# Designing a nanobody against an EFG/EF2 domain protein

The surface covered by this nanobody was a patch of strands and neighbouring loops, offering both hydrophobic and charged side chains. It belonged to a *Streptomyces* protein containing a translation elongation factor EFG/EF2 domain. All structures and outcomes here were computed, not measured.

Target sequence: MTTEPRTFPPRTLSAVKAVYARQAGCPSSFALAVADFEPRAEGVRFGTADTCTVPGWPDARVTELQEAFGSGVREELEEFATLNPGTTVAVAVVLRSIKVHEVDSHPRAFRQVGRQAVQNALAAAYGPPSTPWPRLS

Starting nanobody: EVQLVESGGGLVQAGESLRLSCAASGSLSGVFSLGWYRQPPGKQREGVAAISNNGRILYAESVKGRFAISKANAKNTVYLQMNSLRPEDTAVYYCKVSDIDDNYWGQGTQVTVSS

Predicted starting complex, target first:
């Protein structure tokens, strides 16, 4: 029985939206991100669009959240690659925009939404997690 | 959709107090943030105070100890108590509500503090 080889992403996945929101957490958390997942020849690259800004917030705070998002993306892609050796991961991930809540948006929330963005991109590429492949966690 | 109506602005002397109110109509998700921003003359809009749905609070350093944000959930209303006002607090004050996907702004209320 032949299964088709997989590459991630198999095509450009544009405007993948992810939301991480936990009101009962400690601390409570909110993060929203929109990112593109573009195929490349090899490896994982992370970038941010020049328009990924938060008006009224210092650039250093916004950069910290963008970097936390990128860390979450890398963690989830690495875990996926480890558990799915038949799939080649070769992607440029471009963070297009984020939305924050003044009190509840912090690096941990953005790390988590980065993981969620990868899960959503996988679902866009291959269908919901109820397909035959097991989910990473 | 959410509509916001601010009230309570005015002209006061330095050292006096004002209380701003912002009444929200419409439905909010269970995940939202409420806040006050201000725009001083000739400057960009800046954050003043925010309160999350679960009651966590953040203040700008310039207002800590003088301003207090609160909310009345039953009335969908957020308040800003402004004590020990200074001329540099002169600005148009805006209420903001951030939901999951959308931000909503009030029309603004003028606060003027004379020396």
């Amino acid at each position: 029985m032949t299964t088709e080889p997989r590459t991630f992403p198999p095509r450009t996945l544009s405007a993948v939206k992810a939301v991480y929101a936990r009101q009962a957490g400690c601390p409570s958390s909110f993060a929203l991100a929109v990112a593109d997942f573009e195929p490349r020849a090899e490896g994982v690259r992370f970038g941010t669009a020049d328009t990924c800004t938060v008006p009224g917030w210092p650039d250093a705070r916004v950069t910290e959240l963008q970097e936390a998002f990128g860390s979450g993306v890398r963690e989830e892609l690495e875990e996926f690659a480890t558990l799915n050796p038949g799939t080649t991961v070769a992607v440029a991930v471009v963070l297009r925009s984020i939305k924050v809540h003044e009190v509840d948006s912090h690096p941990r929330a953005f790390r988590q939404v980065g993981r969620q963005a990868v899960q959503n991109a996988l679902a866009a590429a291959y269908g919901p997690p109820s397909t035959p492949w097991p989910r990473l966690s | 959709e959410v509509q916001l109506v601010e009230s309570g602005g005015g002209l006061v002397q330095a050292g006096e107090s004002l209380r701003l109110s912002c009444a929200a109509s419409g439905s909010l998700s269970g995940v939202f943030s409420l806040g006050w921003y201000r725009q001083p003359p000739g400057k960009q809009r800046e954050g003043v105070a925010a309160i999350s749905n679960n009651g966590r609070i953040l203040y700008a350093e310039s207002v800590k100890g003088r301003f207090a944000i609160s909310k009345a959930n039953a009335k969908n209303t957020v308040y800003l108590q402004m004590n020990s006002l200074r001329p540099e607090d002169t600005a148009v004050y805006y209420c903001k509500v951030s939901d999951i996907d959308d931000n909503y702004w009030g029309q603004g209320t003028q606060v003027t503090v004379s020396s």

Numbering runs sequentially along each chain, without an antibody scheme. At the start, binder Ser33, Tyr37, Ala50 and Lys96 surrounded target Glu102. CDR2 also reached target Gln23, Ser28, Val103 and Asp104, while CDR3 met target Lys17, Phe30, Lys99 and His101.

## Trial 1: D99R and I100P

Under D99R and I100P, predicted binding was strongly disfavoured relative to the start. Binder Asp99 had made backbone hydrogen bonds to target Lys99 and His101, and binder Ile100 had rested on target Phe30. The variant could not be placed reliably. Proline may have distorted CDR3, or the target lysine may have repelled arginine.

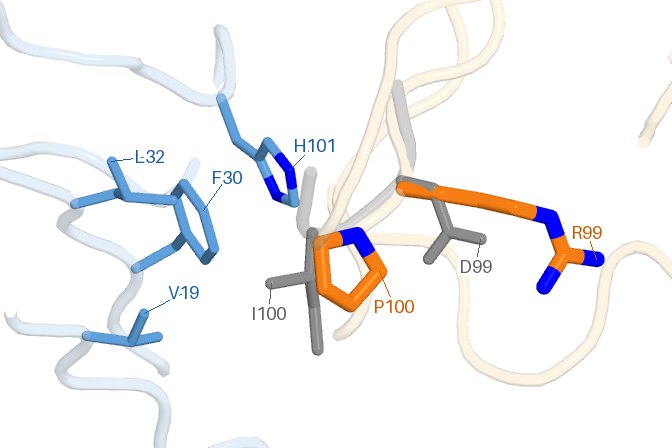
D99R and I100P overlaid on the earlier pose, with old side chains gray, new ones orange, and target residues, including Phe30 and His101, blue. The close-ups each come from a single predicted structure, whose polar contacts are dashed; the discussion ignores those that don't recur across predictions.

## Trial 2: V31D, S52Y, R56Y and D99S

V31D, S52Y, R56Y and D99S brought a large loss in predicted affinity. Binder Val31 had touched target Gln23 and Phe30, binder Ser52 and Arg56 had met target Val103, and the arginine had bonded to target Ser28 and Asp104. No dependable complex emerged, perhaps because two tyrosines crowded CDR2 or a charge replaced hydrophobic packing.

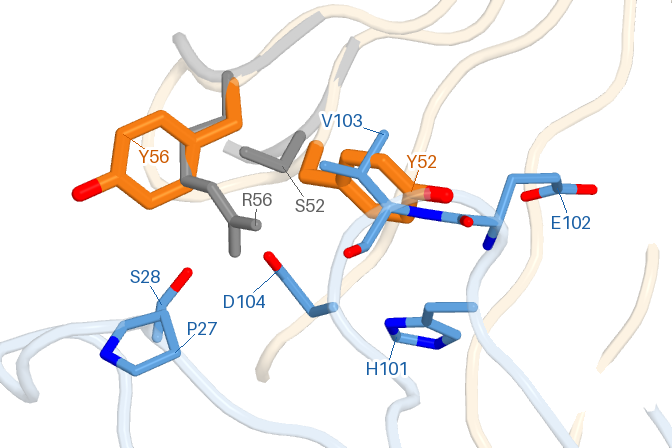
R56Y and S52Y on the earlier pose, near target Ser28, Val103 and Asp104.

## Trial 3: R56Y and D99W

For R56Y and D99W, the computed verdict was a large loss. Tyrosine could not reproduce the salt bridge from binder Arg56 to target Asp104, and tryptophan may have disturbed CDR3's backbone bonds. Without a trustworthy pose, neither explanation could be checked.

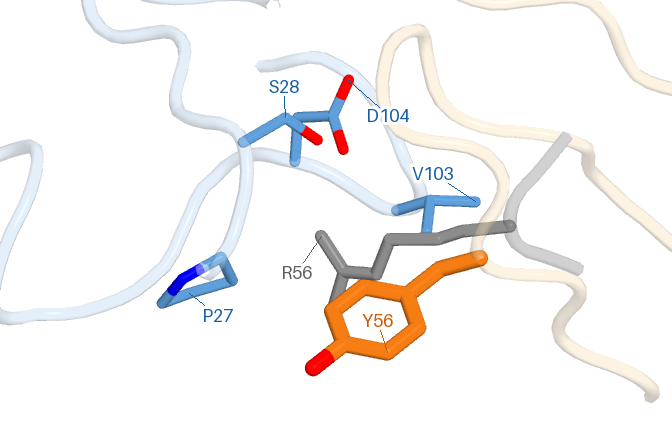
R56Y on the earlier pose, beside target Ser28, Val103 and Asp104.

## Trial 4: S33K and D101V

The S33K and D101V variant fell far below the starting design in predicted binding. Binder Ser33 had fitted against target His101 and hydrogen-bonded to target Glu102, while binder Asp101 had paired with target Lys17. The new placement was uncertain. Although lysine complements glutamate in charge, it may have been too long for this space.

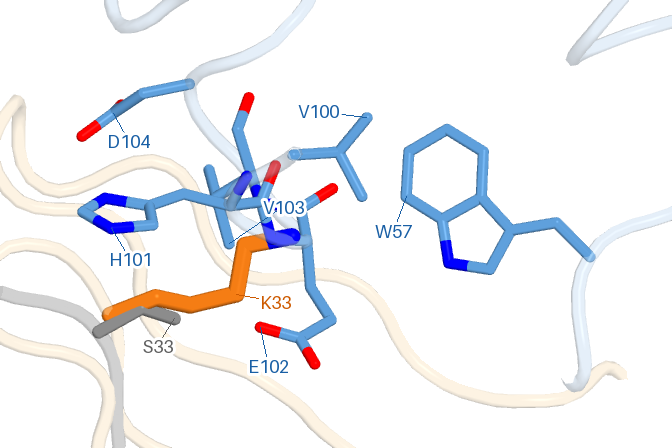
S33K on the earlier pose, near target His101 and Glu102.

## Trial 5: N53S and N103D

With N53S and N103D installed, the nanobody was predicted to be a better binder. Binder Asn53 had only grazed target Gln23, whereas serine hydrogen-bonded to it, as did the backbone of binder Gly30. Binder Asp103 turned a hydrogen bond with target Lys99 into a salt bridge, adding charge attraction without bulk. Either replacement could have helped, and both were carried forward.

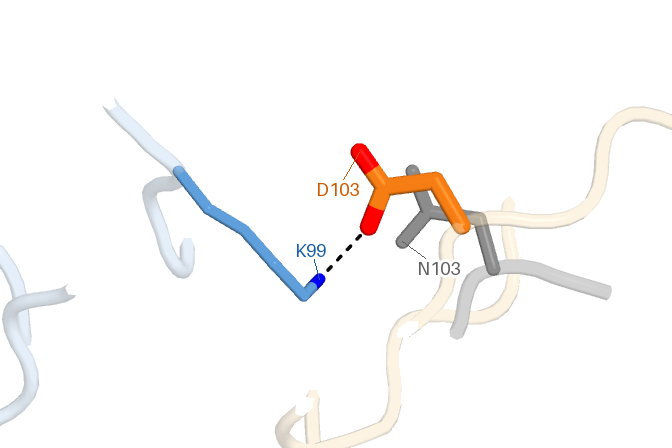
N103D beside target Lys99.

## Trial 6: S33W and R56Y

Under S33W and R56Y, the modelled interaction was strongly disfavoured against the best design so far. Binder Ser33 had contacted target His101 and Glu102, and binder Arg56 had leaned on target Val103. No convincing arrangement remained, plausibly because tryptophan needed far more room than serine.

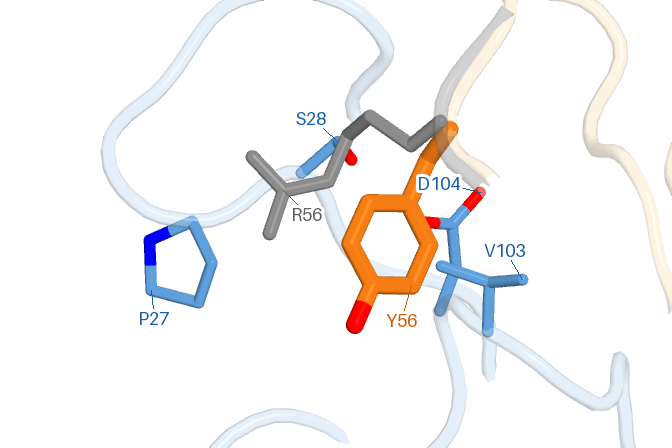
R56Y on the earlier pose, near target Pro27, Ser28 and Val103.

## Trial 7: S52N and D99T

S52N and D99T gave a gain in predicted affinity, and both were kept. Binder Asn52 preserved the contact with target Val103 and also packed against and hydrogen-bonded to target Asp104, suggesting that the amide's extra reach was useful. Binder Thr99 retained the backbone bond to target His101 but not to target Lys99.

Elsewhere, binder Phe32 settled against target Gln23 and His101, while binder Gly30 and Asn54 lost their respective hydrogen bonds to target Gln23 and Ser28.

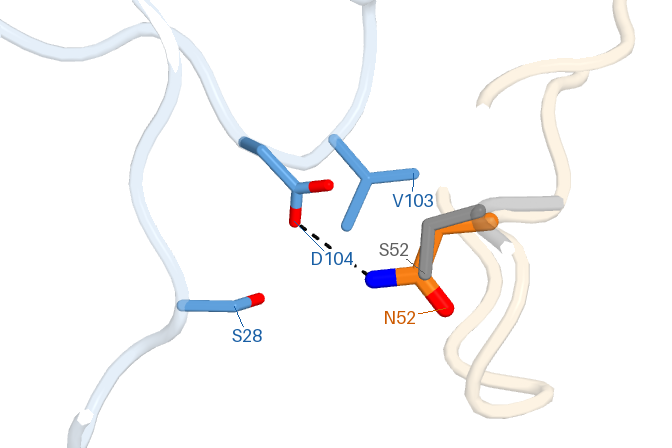
S52N with target Ser28, Val103 and Asp104.

## Trial 8: F32N and D103R

For F32N and D103R, the predicted verdict was a heavy loss. Binder Phe32 had covered target Gln23 and His101, and binder Asp103 had by now only brushed target Lys99. The variant found no reliable position. Asparagine offered less packing surface, and arginine probably brought like charges together.

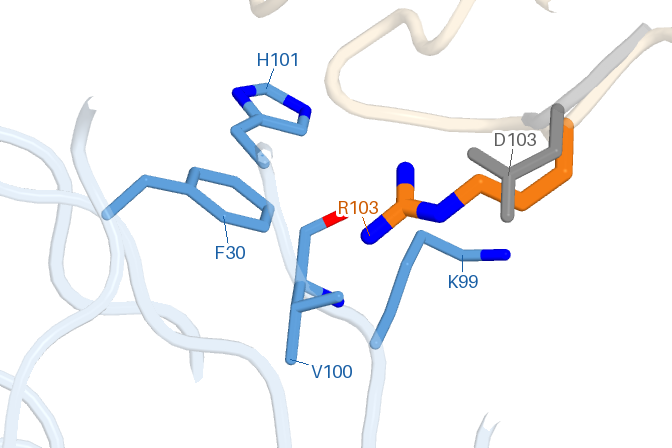
D103R on the earlier pose, near target Phe30 and Lys99.

## Trial 9: S33D and A50Y

The S33D and A50Y variant roughly matched the best design so far in predicted binding and was not kept. Binder Asp33 stayed against target His101 and bonded to the backbone of target Glu102 and Val103, giving up serine's bond to the glutamate side chain. Binder Tyr50 lay against target Glu102, as alanine had.

Binder Val31 and Ser98 gained contacts while binder Phe32 and Tyr37 lost some, so the changes may have cancelled out.

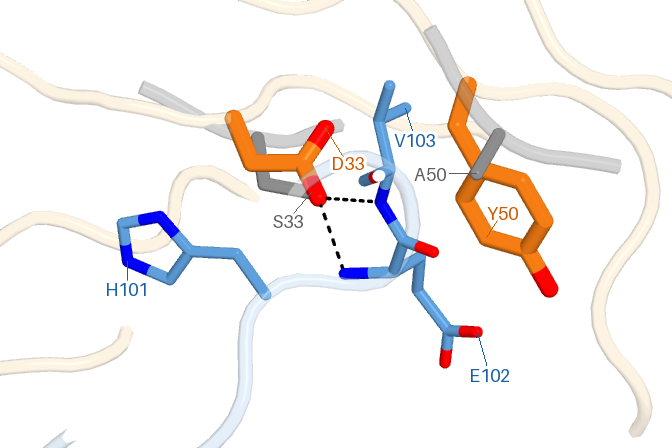
S33D and A50Y with target His101, Glu102 and Val103.

## Trial 10: N52R, K96V, T99S and D101Y

With N52R, K96V, T99S and D101Y installed, the nanobody was predicted to bind far worse. The replacements removed the charges that had paired binder Lys96 with target Glu102 and binder Asp101 with target Lys17. Arginine may also have overfilled the space beside target Val103 and Asp104, though no credible pose was available to show this.

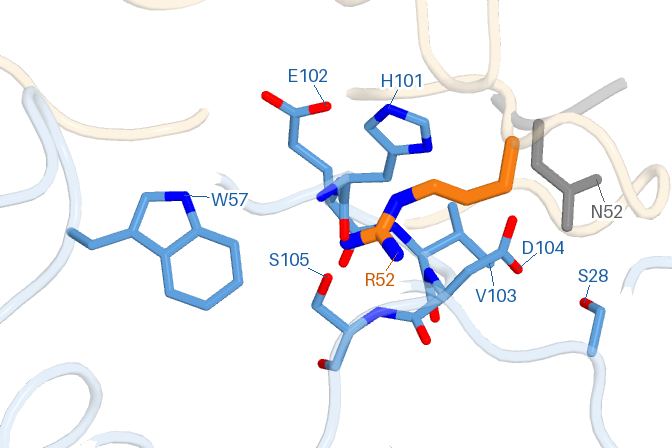
N52R on the earlier pose, near target Glu102, Val103 and Asp104.

## Trial 11: N52H, T99S, I100W and D101Q

Under N52H, T99S, I100W and D101Q, predicted binding was strongly disfavoured. Binder Asn52 had bonded to target Asp104, and binder Ile100 had touched target Phe30. Larger rings may have fitted neither site, and glutamine could not keep the salt bridge to target Lys17. The new contacts remained unresolved.

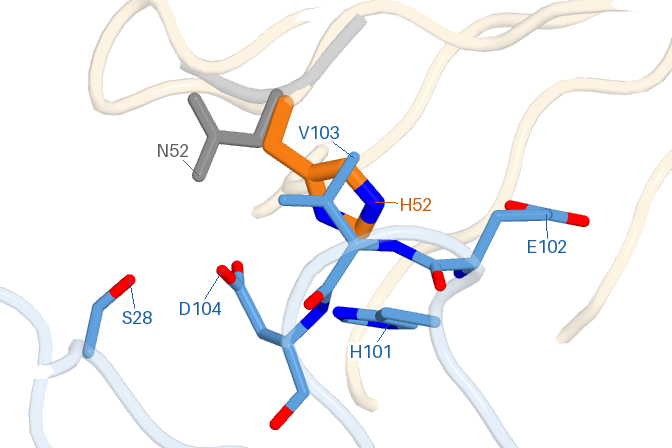
N52H on the earlier pose, near target Ser28, Val103 and Asp104.

## Trial 12: S33K and S53A

S33K and S53A produced a steep drop in computed affinity. Both binder serines lost their hydroxyls, which had bonded to target Glu102 and Gln23 respectively, and the pose became uncertain. Crowding by lysine was again plausible, although it was never tested alone.

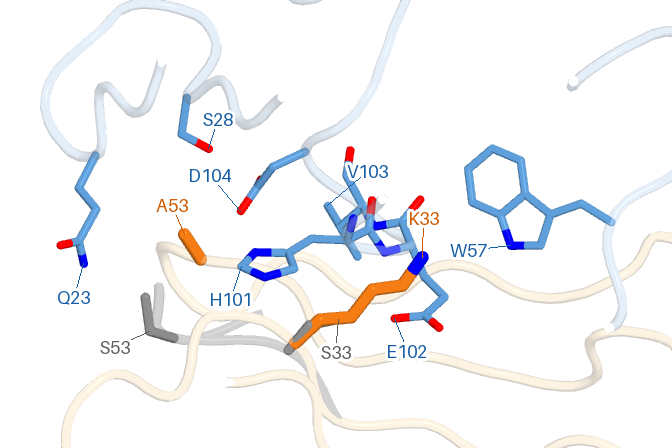
S33K and S53A on the earlier pose, near target Gln23, His101 and Glu102.

## Trial 13: F32Q and R56E

For F32Q and R56E, the computed verdict was about neutral, and neither was kept. Binder Gln32 packed against target Gln23 and His101 as phenylalanine had, so a ring seemed unnecessary. Binder Arg56 had by now scarcely reached target Val103. Glutamate there sat near the like charge of target Asp104, a cost perhaps offset as binder Asn54 regained its bond to target Ser28.

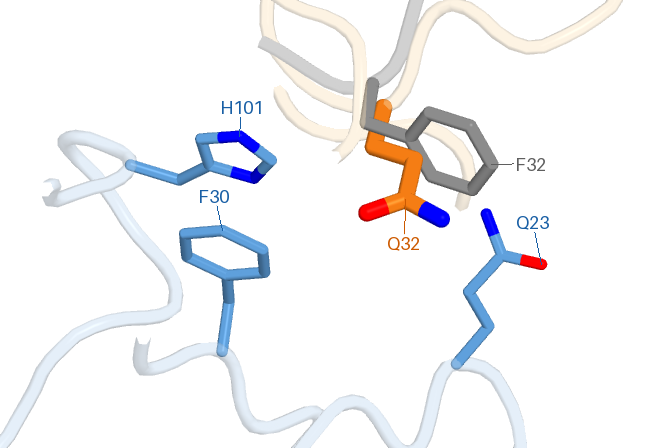
F32Q with target Gln23, Phe30 and His101.

## Trial 14: S33E and L58P

The S33E and L58P variant greatly underperformed the best design so far in predicted binding. Binder Ser33 had bonded to target Glu102, and binder Leu58 had rested on target Val103. No secure placement followed. Glutamate may have been too long beside the target's own glutamate, or proline may have bent CDR2.

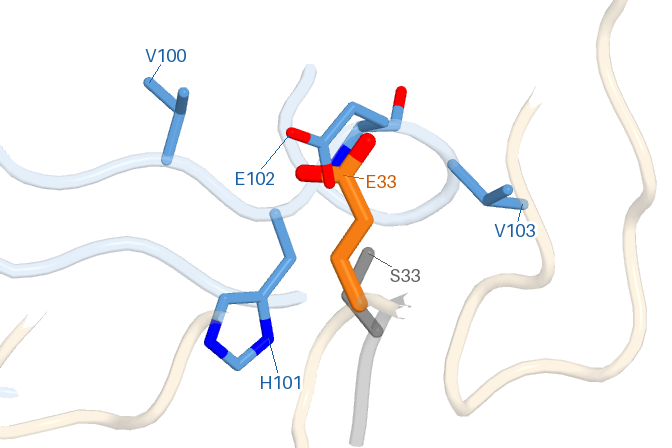
S33E on the earlier pose, near target His101 and Glu102.

## Trial 15: F32N, A50M, K96R and T99N

With F32N, A50M, K96R and T99N installed, the nanobody was modelled as a far poorer binder. It adopted a different pose, with binder Met50 against target Glu79 and binder Asn32 grazing target Arg111. Binder positions 96 and 99, formerly bonded to target Glu102 and His101, had no lasting partners. These contacts did not reveal which replacement caused the move.

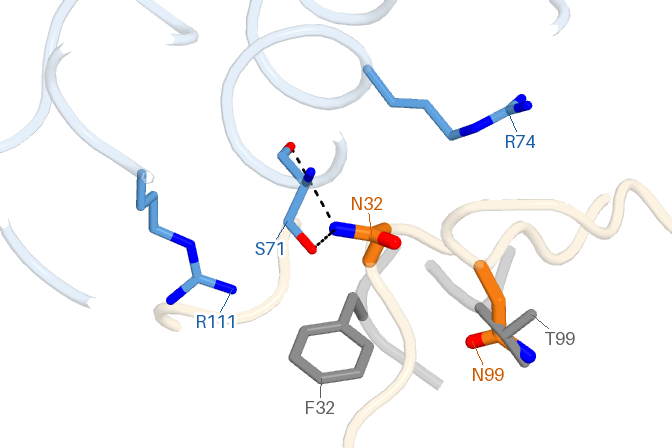
F32N and T99N near target Ser71, Arg74 and Arg111, with the earlier binder superposed on the variant.

## Trial 16: G30N, F32L, L34M and D101L

Under G30N, F32L, L34M and D101L, predicted binding was favoured, and all four were kept. Binder Leu32 preserved the packing against target Gln23 and His101. Binder Leu101 exchanged the salt bridge with target Lys17 for glancing contacts with target Val19, Leu32 and Lys99. Binder positions 30 and 34 made no persistent contact before or after.

Binder Ile100 left target Phe30, but binder Lys96 gained a hydrogen bond to the backbone of target Val100, and binder Ser98 met target His101. A better-seated CDR3 might explain the gain, though no single replacement could be credited.

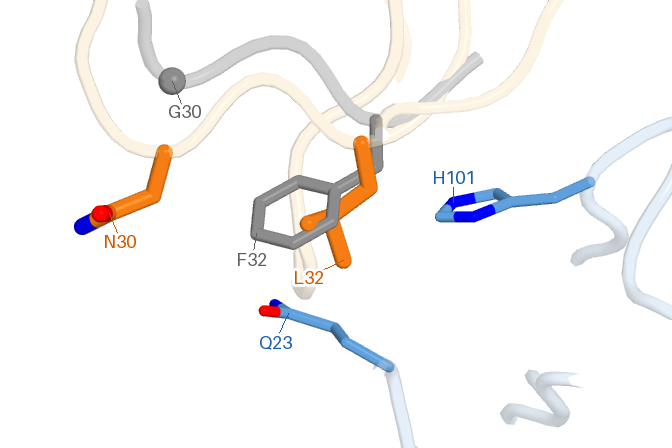
F32L and G30N with target Gln23 and His101.

## The resulting design

The best design overall came from trial 16 and was predicted to bind far better than the start, with a confidently modelled interface. It carried G30N, F32L, L34M, S52N, N53S, D99T, D101L and N103D.

Final sequence: EVQLVESGGGLVQAGESLRLSCAASGSLSNVLSMGWYRQPPGKQREGVAAINSNGRILYAESVKGRFAISKANAKNTVYLQMNSLRPEDTAVYYCKVSTILDDYWGQGTQVTVSS

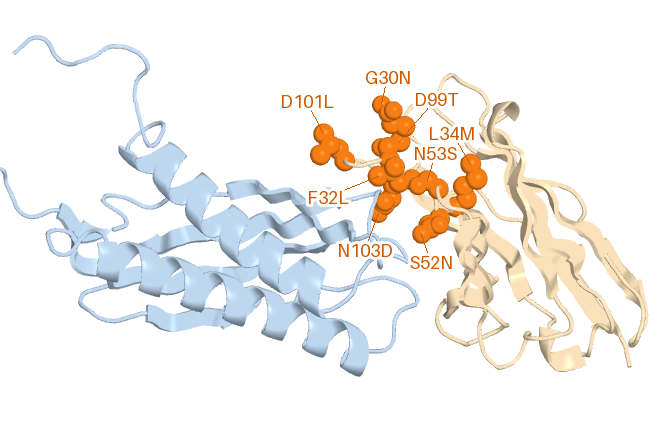
The whole final complex, with the target pale blue, the binder pale orange and side chains that differ from the start as orange spheres.

## What this target wants from a binder

The predictions favoured a close, largely polar fit along target Lys99 to Asp104. Target Glu102 was held by the hydroxyls of binder Ser33 and Tyr37 and the positive charge of binder Lys96. Around this core, the favoured binder had an amide at 52 for target Asp104, an acid at 103 for target Lys99, a packing side chain such as leucine at 32 for target Gln23 and His101, and threonine at 99 making a backbone bond to that histidine. The salt bridge to target Lys17 appeared dispensable.

The predictions disfavoured binders with long or bulky side chains at 33 or 52, asparagine at 32, tyrosine at 56, proline at 58 or 100, arginine at 103, or a replacement of Lys96. Each came with other replacements, so these cautions remain inferences.